A minibinder against a BetR N-terminal domain

The surface covered by the binder lay mostly toward the C-terminal end of its target, the transcription regulator BetR N-terminal domain-containing protein from Roseburia porci. It comprised short helices and loops, with nonpolar side chains flanked by charged ones. The structures and effects described here are model predictions, likely but not verified by experiment.

Target sequence: MKGDEKSMPKLKIPEYEMQNRRTKAVIAEITELEAVDTKALAKILGLSASSVNRKKRHPEQFTLAEIRALVKRFKLTAEQQAKLIGVSEL

Starting binder, 90 residues: MEEEEEEAEEAERLVAAAAASASSSSAAVSAIFTALLSFYQERSEAVERISLREVQRYFRLFLANANGGDEAEGVRRFLEAILRRARRSS

Structure prediction before any mutation:
Amino acid sequence: MKGDEKSMPKLKIPEYEMQNRRTKAVIAEITELEAVDTKALAKILGLSASSVNRKKRHPEQFTLAEIRALVKRFKLTAEQQAKLIGVSEL
Amino acid sequence: MEEEEEEAEEAERLVAAAAASASSSSAAVSAIFTALLSFYQERSEAVERISLREVQRYFRLFLANANGGDEAEGVRRFLEAILRRARRSS
Repeated sequence: MKGDEKSMPKLKIPEYEMQNRRTKAVIAEITELEAVDTKALAKILGLSASSVNRKKRHPEQFTLAEIRALVKRFKLTAEQQAKLIGVSEL
Repeated sequence: MEEEEEEAEEAERLVAAAAASASSSSAAVSAIFTALLSFYQERSEAVERISLREVQRYFRLFLANANGGDEAEGVRRFLEAILRRARRSS
């Protein structure tokens, strides 16, 4: 277990942080599977590349319009959508 | 007044449909929340501008109030909060 400890000790993770991690995981999965880079994602969302990078690190800053754009473009299932907004798995 | 009741009745039908299609309680909560979020997003530009931070906060409030397995009540309270916010937005 100690081999997974990188930059901080194991602490109780706030629920909002866990949800943000789930959202990041969905976005990473979508972009990898669809071979979509930051520039393409920026065009899909109507954002600059720097804004996309910032929101990927801080997904709680995405708006619902941007989430809808992801859902429509990649035809996400209800399960994926729930994970994307951070309301599934627990 | 009549329009608010019709909207609430439509939302309750979406809740029932989402719950019926779900394979588990947690999947039902997620499906209901997602369906209602989409419903209000289509009816209000103000809802489209809401951040995931706000959505996640409202979802946590609903879960806290849905103890004992009344997920519909928790989601209904989320609807009321979102609707009030949408009416005050400009």

At the outset, binder helices 2 and 3 lay against target Leu64, Ile85 and Val87, while the intervening loop and the start of helix 3 made backbone hydrogen bonds along target Glu60 to Ala65. Each trial altered the best binder so far, called the parent sequence.

The first trial combined Glu42Asp, Arg53Leu and Gln56Leu, and was expected to give a weaker binder. No reliable pose emerged. In helix 3, Arg53 had formed a salt bridge with target Glu60, and Gln56 a hydrogen bond to the backbone of target Ile85. Leucine side chains can do neither, which may explain the setback.

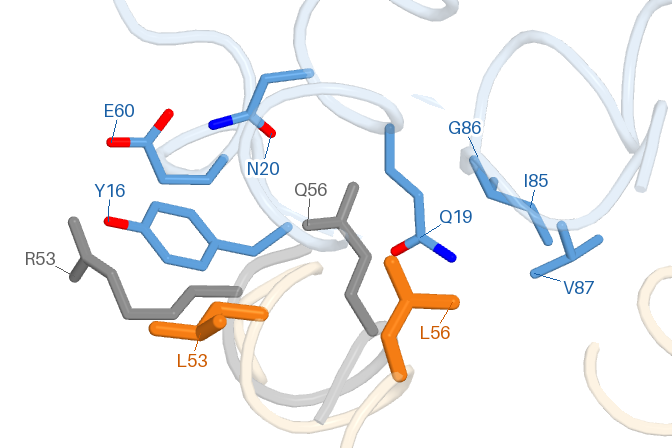
Gln56Leu and Arg53Leu on the parent's pose near target Gln19, Glu60 and Ile85, with old side chains gray, new ones orange and target residues blue. Throughout, dashed lines are the polar contacts of just the one model drawn; the discussion ignores those that don't recur across predictions.

With Ala31Val, Glu48Asp and Ser51Thr, a stronger binder was expected, and this became the parent sequence. In the loop, Asp48 preserved the salt bridge to target Arg68 and the backbone bonds to target Leu64 and Ala65. Thr51 only grazed the target, and Val31 made no lasting contact. Binder Ile50 gained packing on Leu64, but no single substitution could be credited.

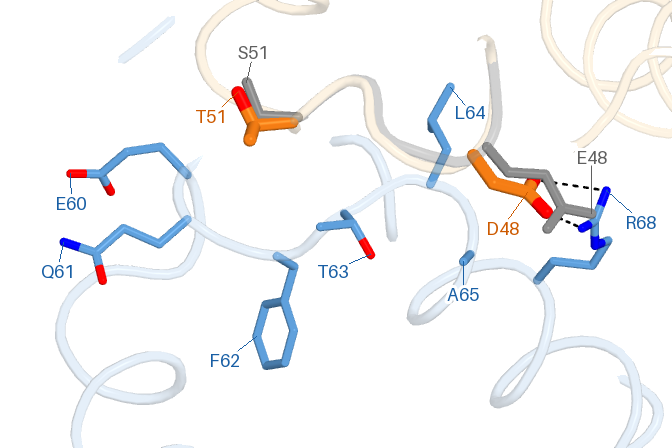
Glu48Asp and Ser51Thr beside target Glu60 to Ala65 and Arg68.

Ala19Val, Ser44Gly and Ser90Gln together were expected to weaken binding. Only Ser44, in the loop, had even brushed the target, at Arg68. Binder Leu52 nevertheless lost contacts with target Glu60, Phe62 and Ile67, perhaps because glycine loosened the loop preceding it.

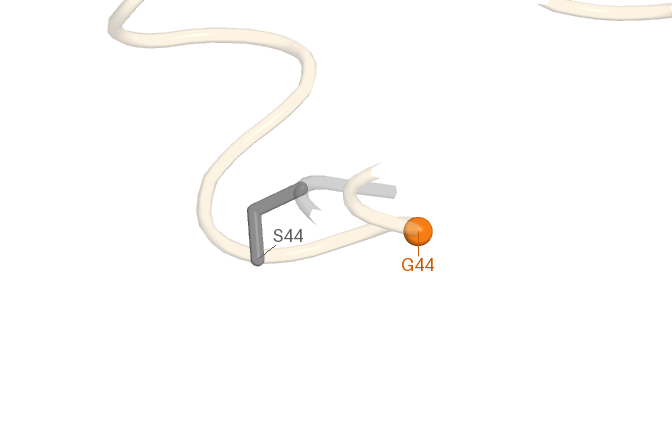
Ser44Gly, with the parent laid onto the variant's pose and no target residue near enough to draw.

The next trial introduced Ala27Glu, Ser30Ala and Gln41Ser into helix 2, yielding an expected stronger binder that was carried forward. Ala30 settled against target Val87 and Ser41 against target Leu64, where their predecessors had made only glancing contacts elsewhere in the parent's pose. Closer packing possibly outweighed the placement of Glu27 near the like charge of target Glu79.

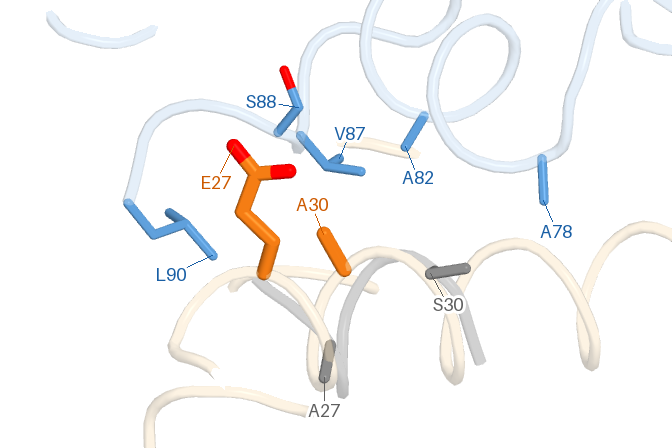
Ser30Ala and Ala27Glu near target Ala78, Ala82 and Val87.

Glu42Tyr, Ile50Thr and Leu52Arg produced what was expected to be a far weaker binder, with no dependable pose. Glu42 had rested on target Arg68, Ile50 on Leu64, and Leu52 among Phe62, Ile67 and Ile85. Bringing a hydroxyl and a charge to those nonpolar target residues was probably costly, since polar groups give up water when buried.

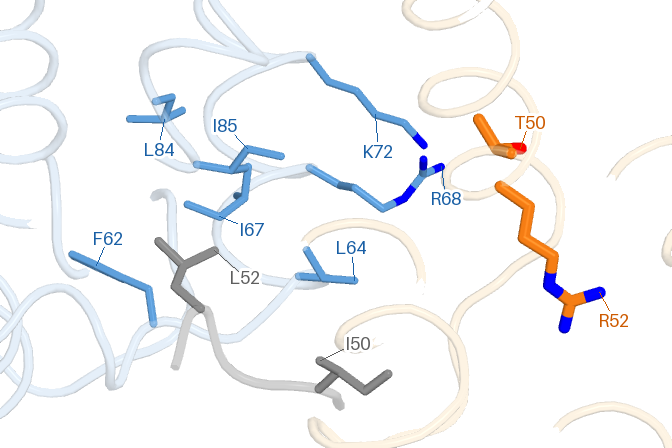
Leu52Arg and Ile50Thr on the parent's pose, near target Phe62, Leu64, Ile67 and Ile85.

Phe59Leu, tried alone in helix 3, was expected to make a weaker binder. Leucine still reached target Val87 and added Ile85, but binder Ala30 and Phe33 both lost their hold on Val87. The aromatic ring thus seemed to support its neighbors' packing as well as its own.

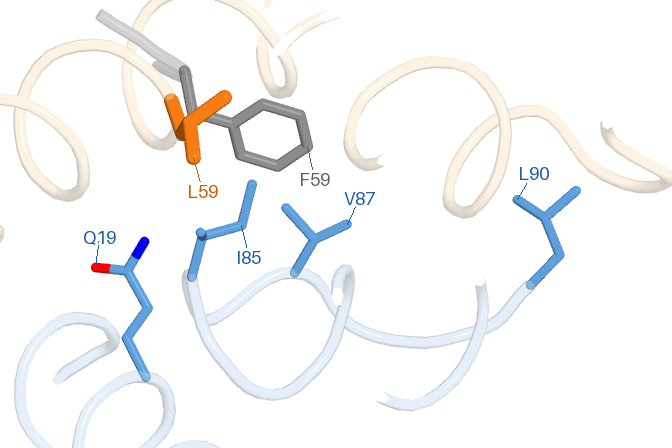
Phe59Leu beside target Ile85 and Val87.

A weaker binder was also expected from Leu52Asn. Asparagine retained the backbone bonds to target Glu60 and Phe62 and added a hydrogen bond to the backbone of Leu84, but no longer packed against Phe62 or Ile67. The two side chains are similar in size, so the new polar bond apparently failed to repay the lost hydrophobic contact.

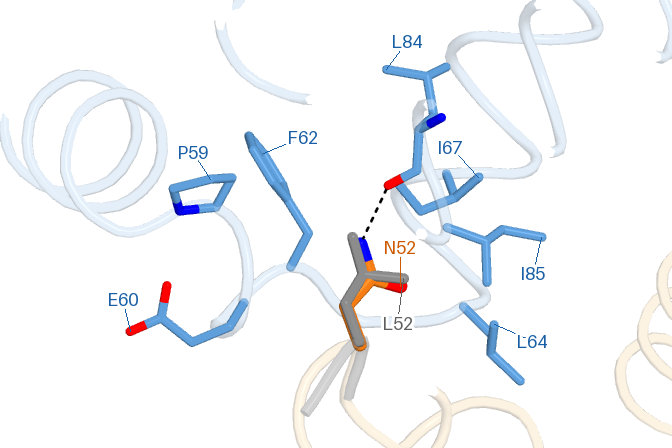
Leu52Asn among target Glu60, Phe62, Ile67 and Leu84.

The variant carrying Phe33Tyr, Gln56Met and Phe59Ser was expected to be a weaker binder. Its pose shifted, with Tyr33 moving from target Val87 to Leu64 and Ile85, and Ser59 scarcely reaching Val87. Met56 lay against Ile85 without glutamine's hydrogen bond. Disruption of the aromatic pair around Val87 was a plausible cause.

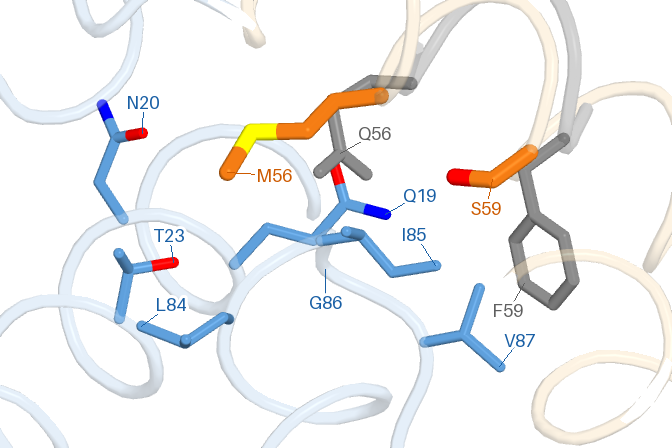
Gln56Met and Phe59Ser near target Gln19, Ile85 and Val87.

Thr34Leu and Glu42Arg, joined by Phe59Leu, likewise gave an expected weaker binder. In helix 2, Leu34 kept target Gln81 and Ile85 but lost Ala82, and Arg42 left target Arg68, as like charges tend to do. Binder Ala30 and Phe33 again released Val87, so Phe59Leu alone might have accounted for the decline.

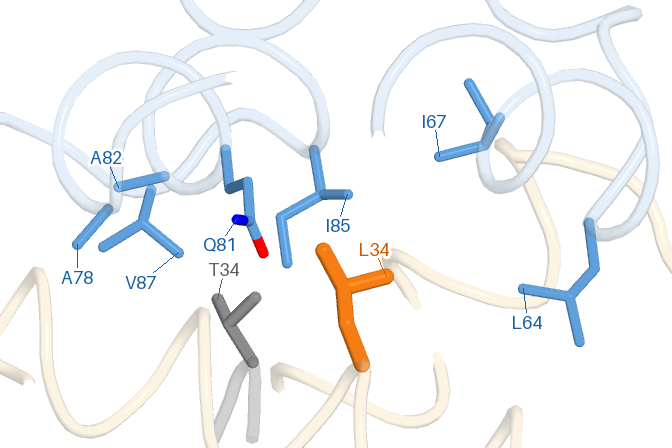
Thr34Leu near target Gln81, Ala82 and Ile85.

The trial of Gly68Gln, Glu71Leu and Leu79Thr gave an expected stronger binder, which became the parent sequence. None of these positions, in helices 3 and 4, held steady contact with the target before or after. The pose moved, bringing binder Ser25 to the backbone of target Lys10, Val29 to Leu11 and Leu37 to Ile85, while some other packing was lost. Any benefit was presumably indirect.

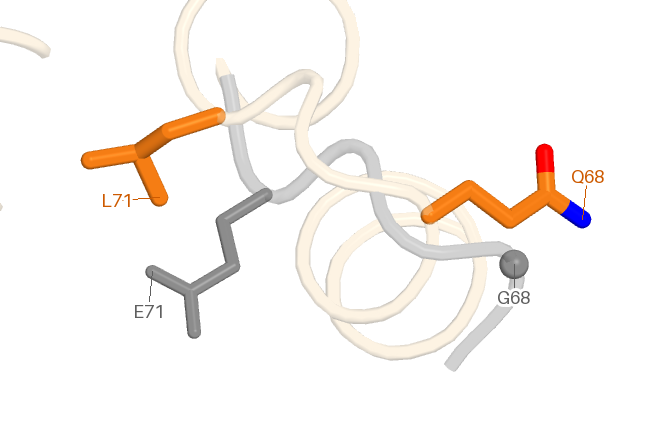
Glu71Leu and Gly68Gln, with the parent laid onto the variant's pose and no target residue within drawing distance.

Ser25Trp, Val47Ile and Arg57Ala were expected to leave the binder weaker. In helix 2, Ser25 had hydrogen bonded to the backbone of target Lys10 and Lys12, and tryptophan exchanged these bonds for packing on Met8 and Leu11. Positions 47 and 57 stayed marginal. Binder Phe33 also lost target Val87, and Leu37 lost Ile85, suggesting that the bulky ring disturbed the helix's seating.

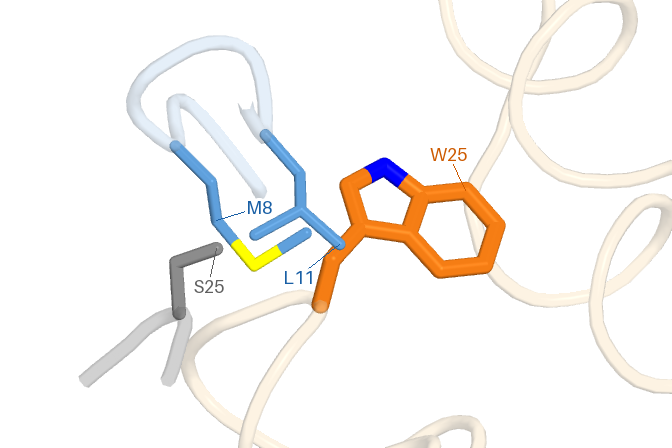
Ser25Trp near target Met8 and Leu11, with the parent laid onto the variant's pose.

Leu52His, Arg53Gln and Gln56Arg, all in helix 3, were expected to make a much weaker binder. The model found no convincing pose. The substitutions removed leucine's packing on target Ile85 and the salt bridge to Glu60, and put a charge where glutamine had bonded to the Ile85 backbone. Any of these could have contributed.

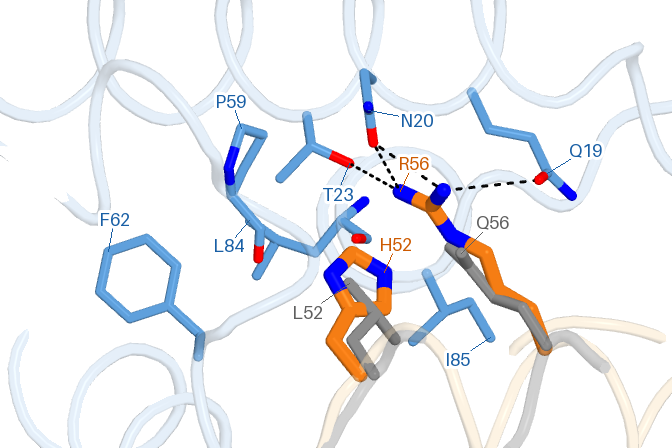
Leu52His and Gln56Arg near target Gln19, Phe62 and Ile85.

Ser41Leu on its own was expected to give a stronger binder and was adopted. Serine had by then only skimmed target Leu64 and Arg68, whereas leucine packed against Leu64 and bonded to Arg68 through its backbone. The pose adjusted, giving up contacts with target Lys10 and Leu11 while binder Ser38 bonded to Gln81 and the Ser44 backbone to Arg68. Better coverage of Leu64 by a nonpolar side chain was the likely gain.

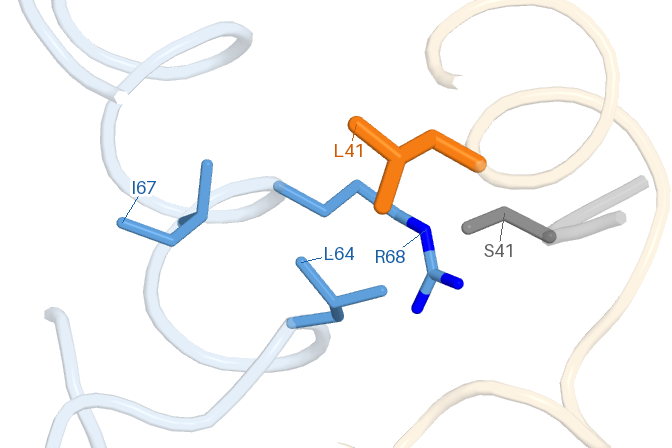
Ser41Leu beside target Leu64, Ile67 and Arg68.

From Ala30Ile, Leu41Gln and Ile50Gln, a far weaker binder was expected. No pose could be assigned with confidence. Two nonpolar partners of target Leu64 had become amides, probably a poor match, and isoleucine may have crowded the spot where alanine met target Val87.

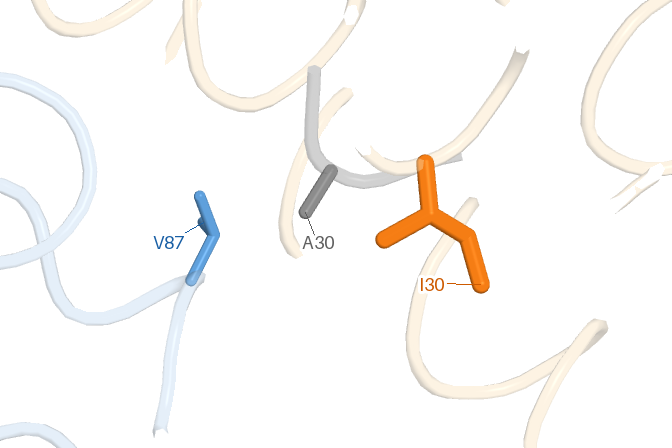
Ala30Ile on the parent's pose, beside target Val87.

Ile50Asn, Leu52Lys and Gln56His were also expected to produce a far weaker binder, again without a trustworthy pose. Polar side chains replaced those packing on target Leu64 and Ile85, a likely liability, and histidine replaced a glutamine that now bonded to target Asn20.

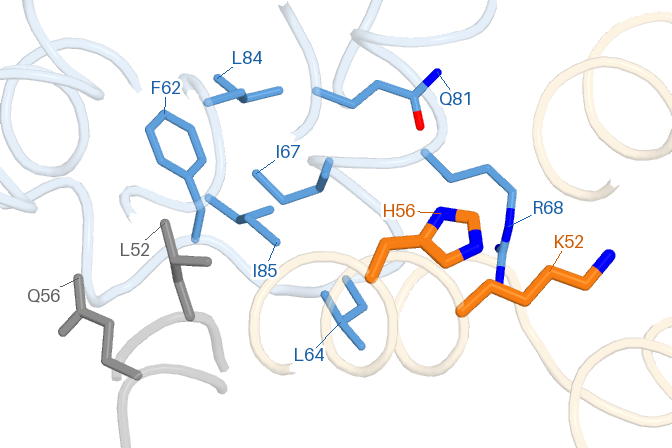
Leu52Lys and Gln56His on the parent's pose, near target Phe62, Ile67 and Ile85.

A trial of Ser38Ala, Glu54Gln and Asn67Lys gave an expected weaker binder. Positions 54 and 67 in helix 3 had no steady target partner. In helix 2, alanine lacked the hydroxyl with which Ser38 had bonded to target Gln81, the simplest explanation, though not one tested separately.

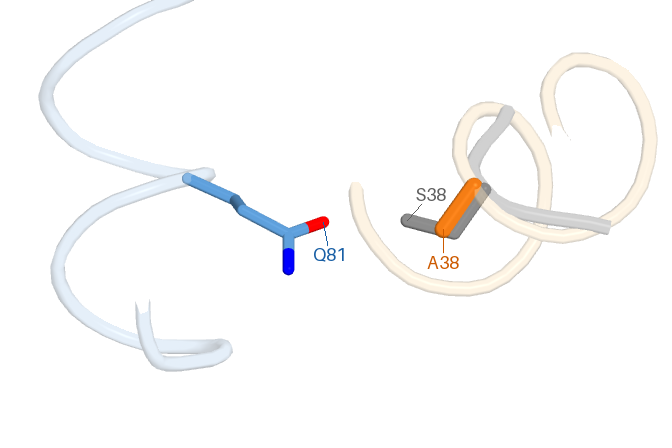
Ser38Ala beside target Gln81.

Thr34Ala, Leu41Asn and Leu52Tyr together were expected to make a far weaker binder. Ala34 lost threonine's packing on target Gln81 and Ala82, and Asn41 abandoned Leu64 while contacting Arg68. Tyr52 packed widely and bonded to the backbone of target Leu84 and Ile85, but in the shifted pose binder Leu37 left Leu64, and Ala30 and Phe33 left Val87. Extra contacts at one position evidently did not offset the losses elsewhere.

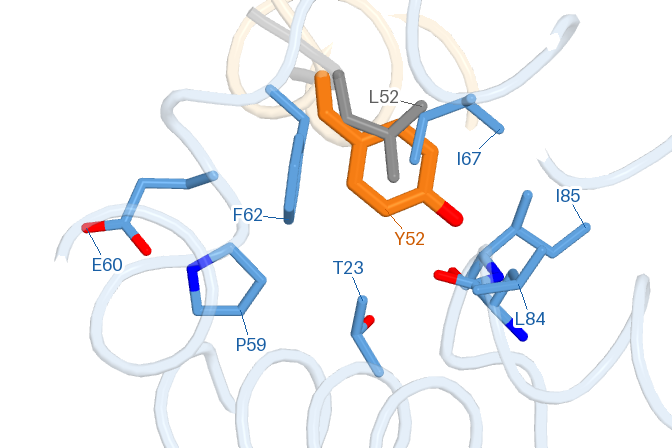
Leu52Tyr among target Phe62, Ile67, Leu84 and Ile85.

The best design overall was the parent sequence established by Ser41Leu, expected to be a far stronger binder than the starting one. It also carried Ala27Glu, Ser30Ala, Ala31Val, Glu48Asp, Ser51Thr, Gly68Gln, Glu71Leu and Leu79Thr, and its interface was predicted with confidence.

Final binder: MEEEEEEAEEAERLVAAAAASASSSSEAVAVIFTALLSFYLERSEAVDRITLREVQRYFRLFLANANQGDLAEGVRRFTEAILRRARRSS

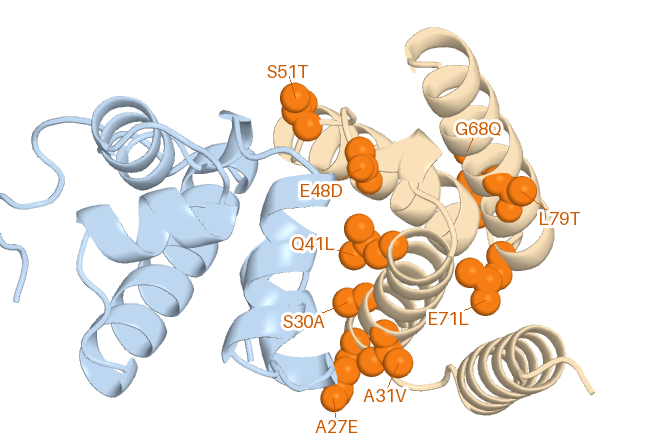
The final complex, with the target pale blue, the binder pale orange and side chains that differ from the start as orange spheres.

The predictions favored nonpolar cover for target Leu64, Ile85 and Val87. Binder Leu37, Leu41, Val47, Ile50 and Val55 surrounded Leu64, Leu52 met Ile85, and Phe33, Phe59 and the small Ala30 gathered around Val87. Single substitutions supported leucine over serine at 41, leucine over asparagine at 52 and phenylalanine over leucine at 59.

Around that core, the favored design kept backbone bonds from binder positions 48, 50, 52 and 53 to target Glu60 through Ala65. It placed an acid at 48 opposite target Arg68, arginine at 53 by Glu60, Thr34 and Ser38 by Gln81, and Gln56 by Asn20, although these choices were tested only in combination. The predictions argued most consistently against polar or charged replacements at binder positions 50 and 52, and against shrinking Phe59, even when the replacement offered new contacts.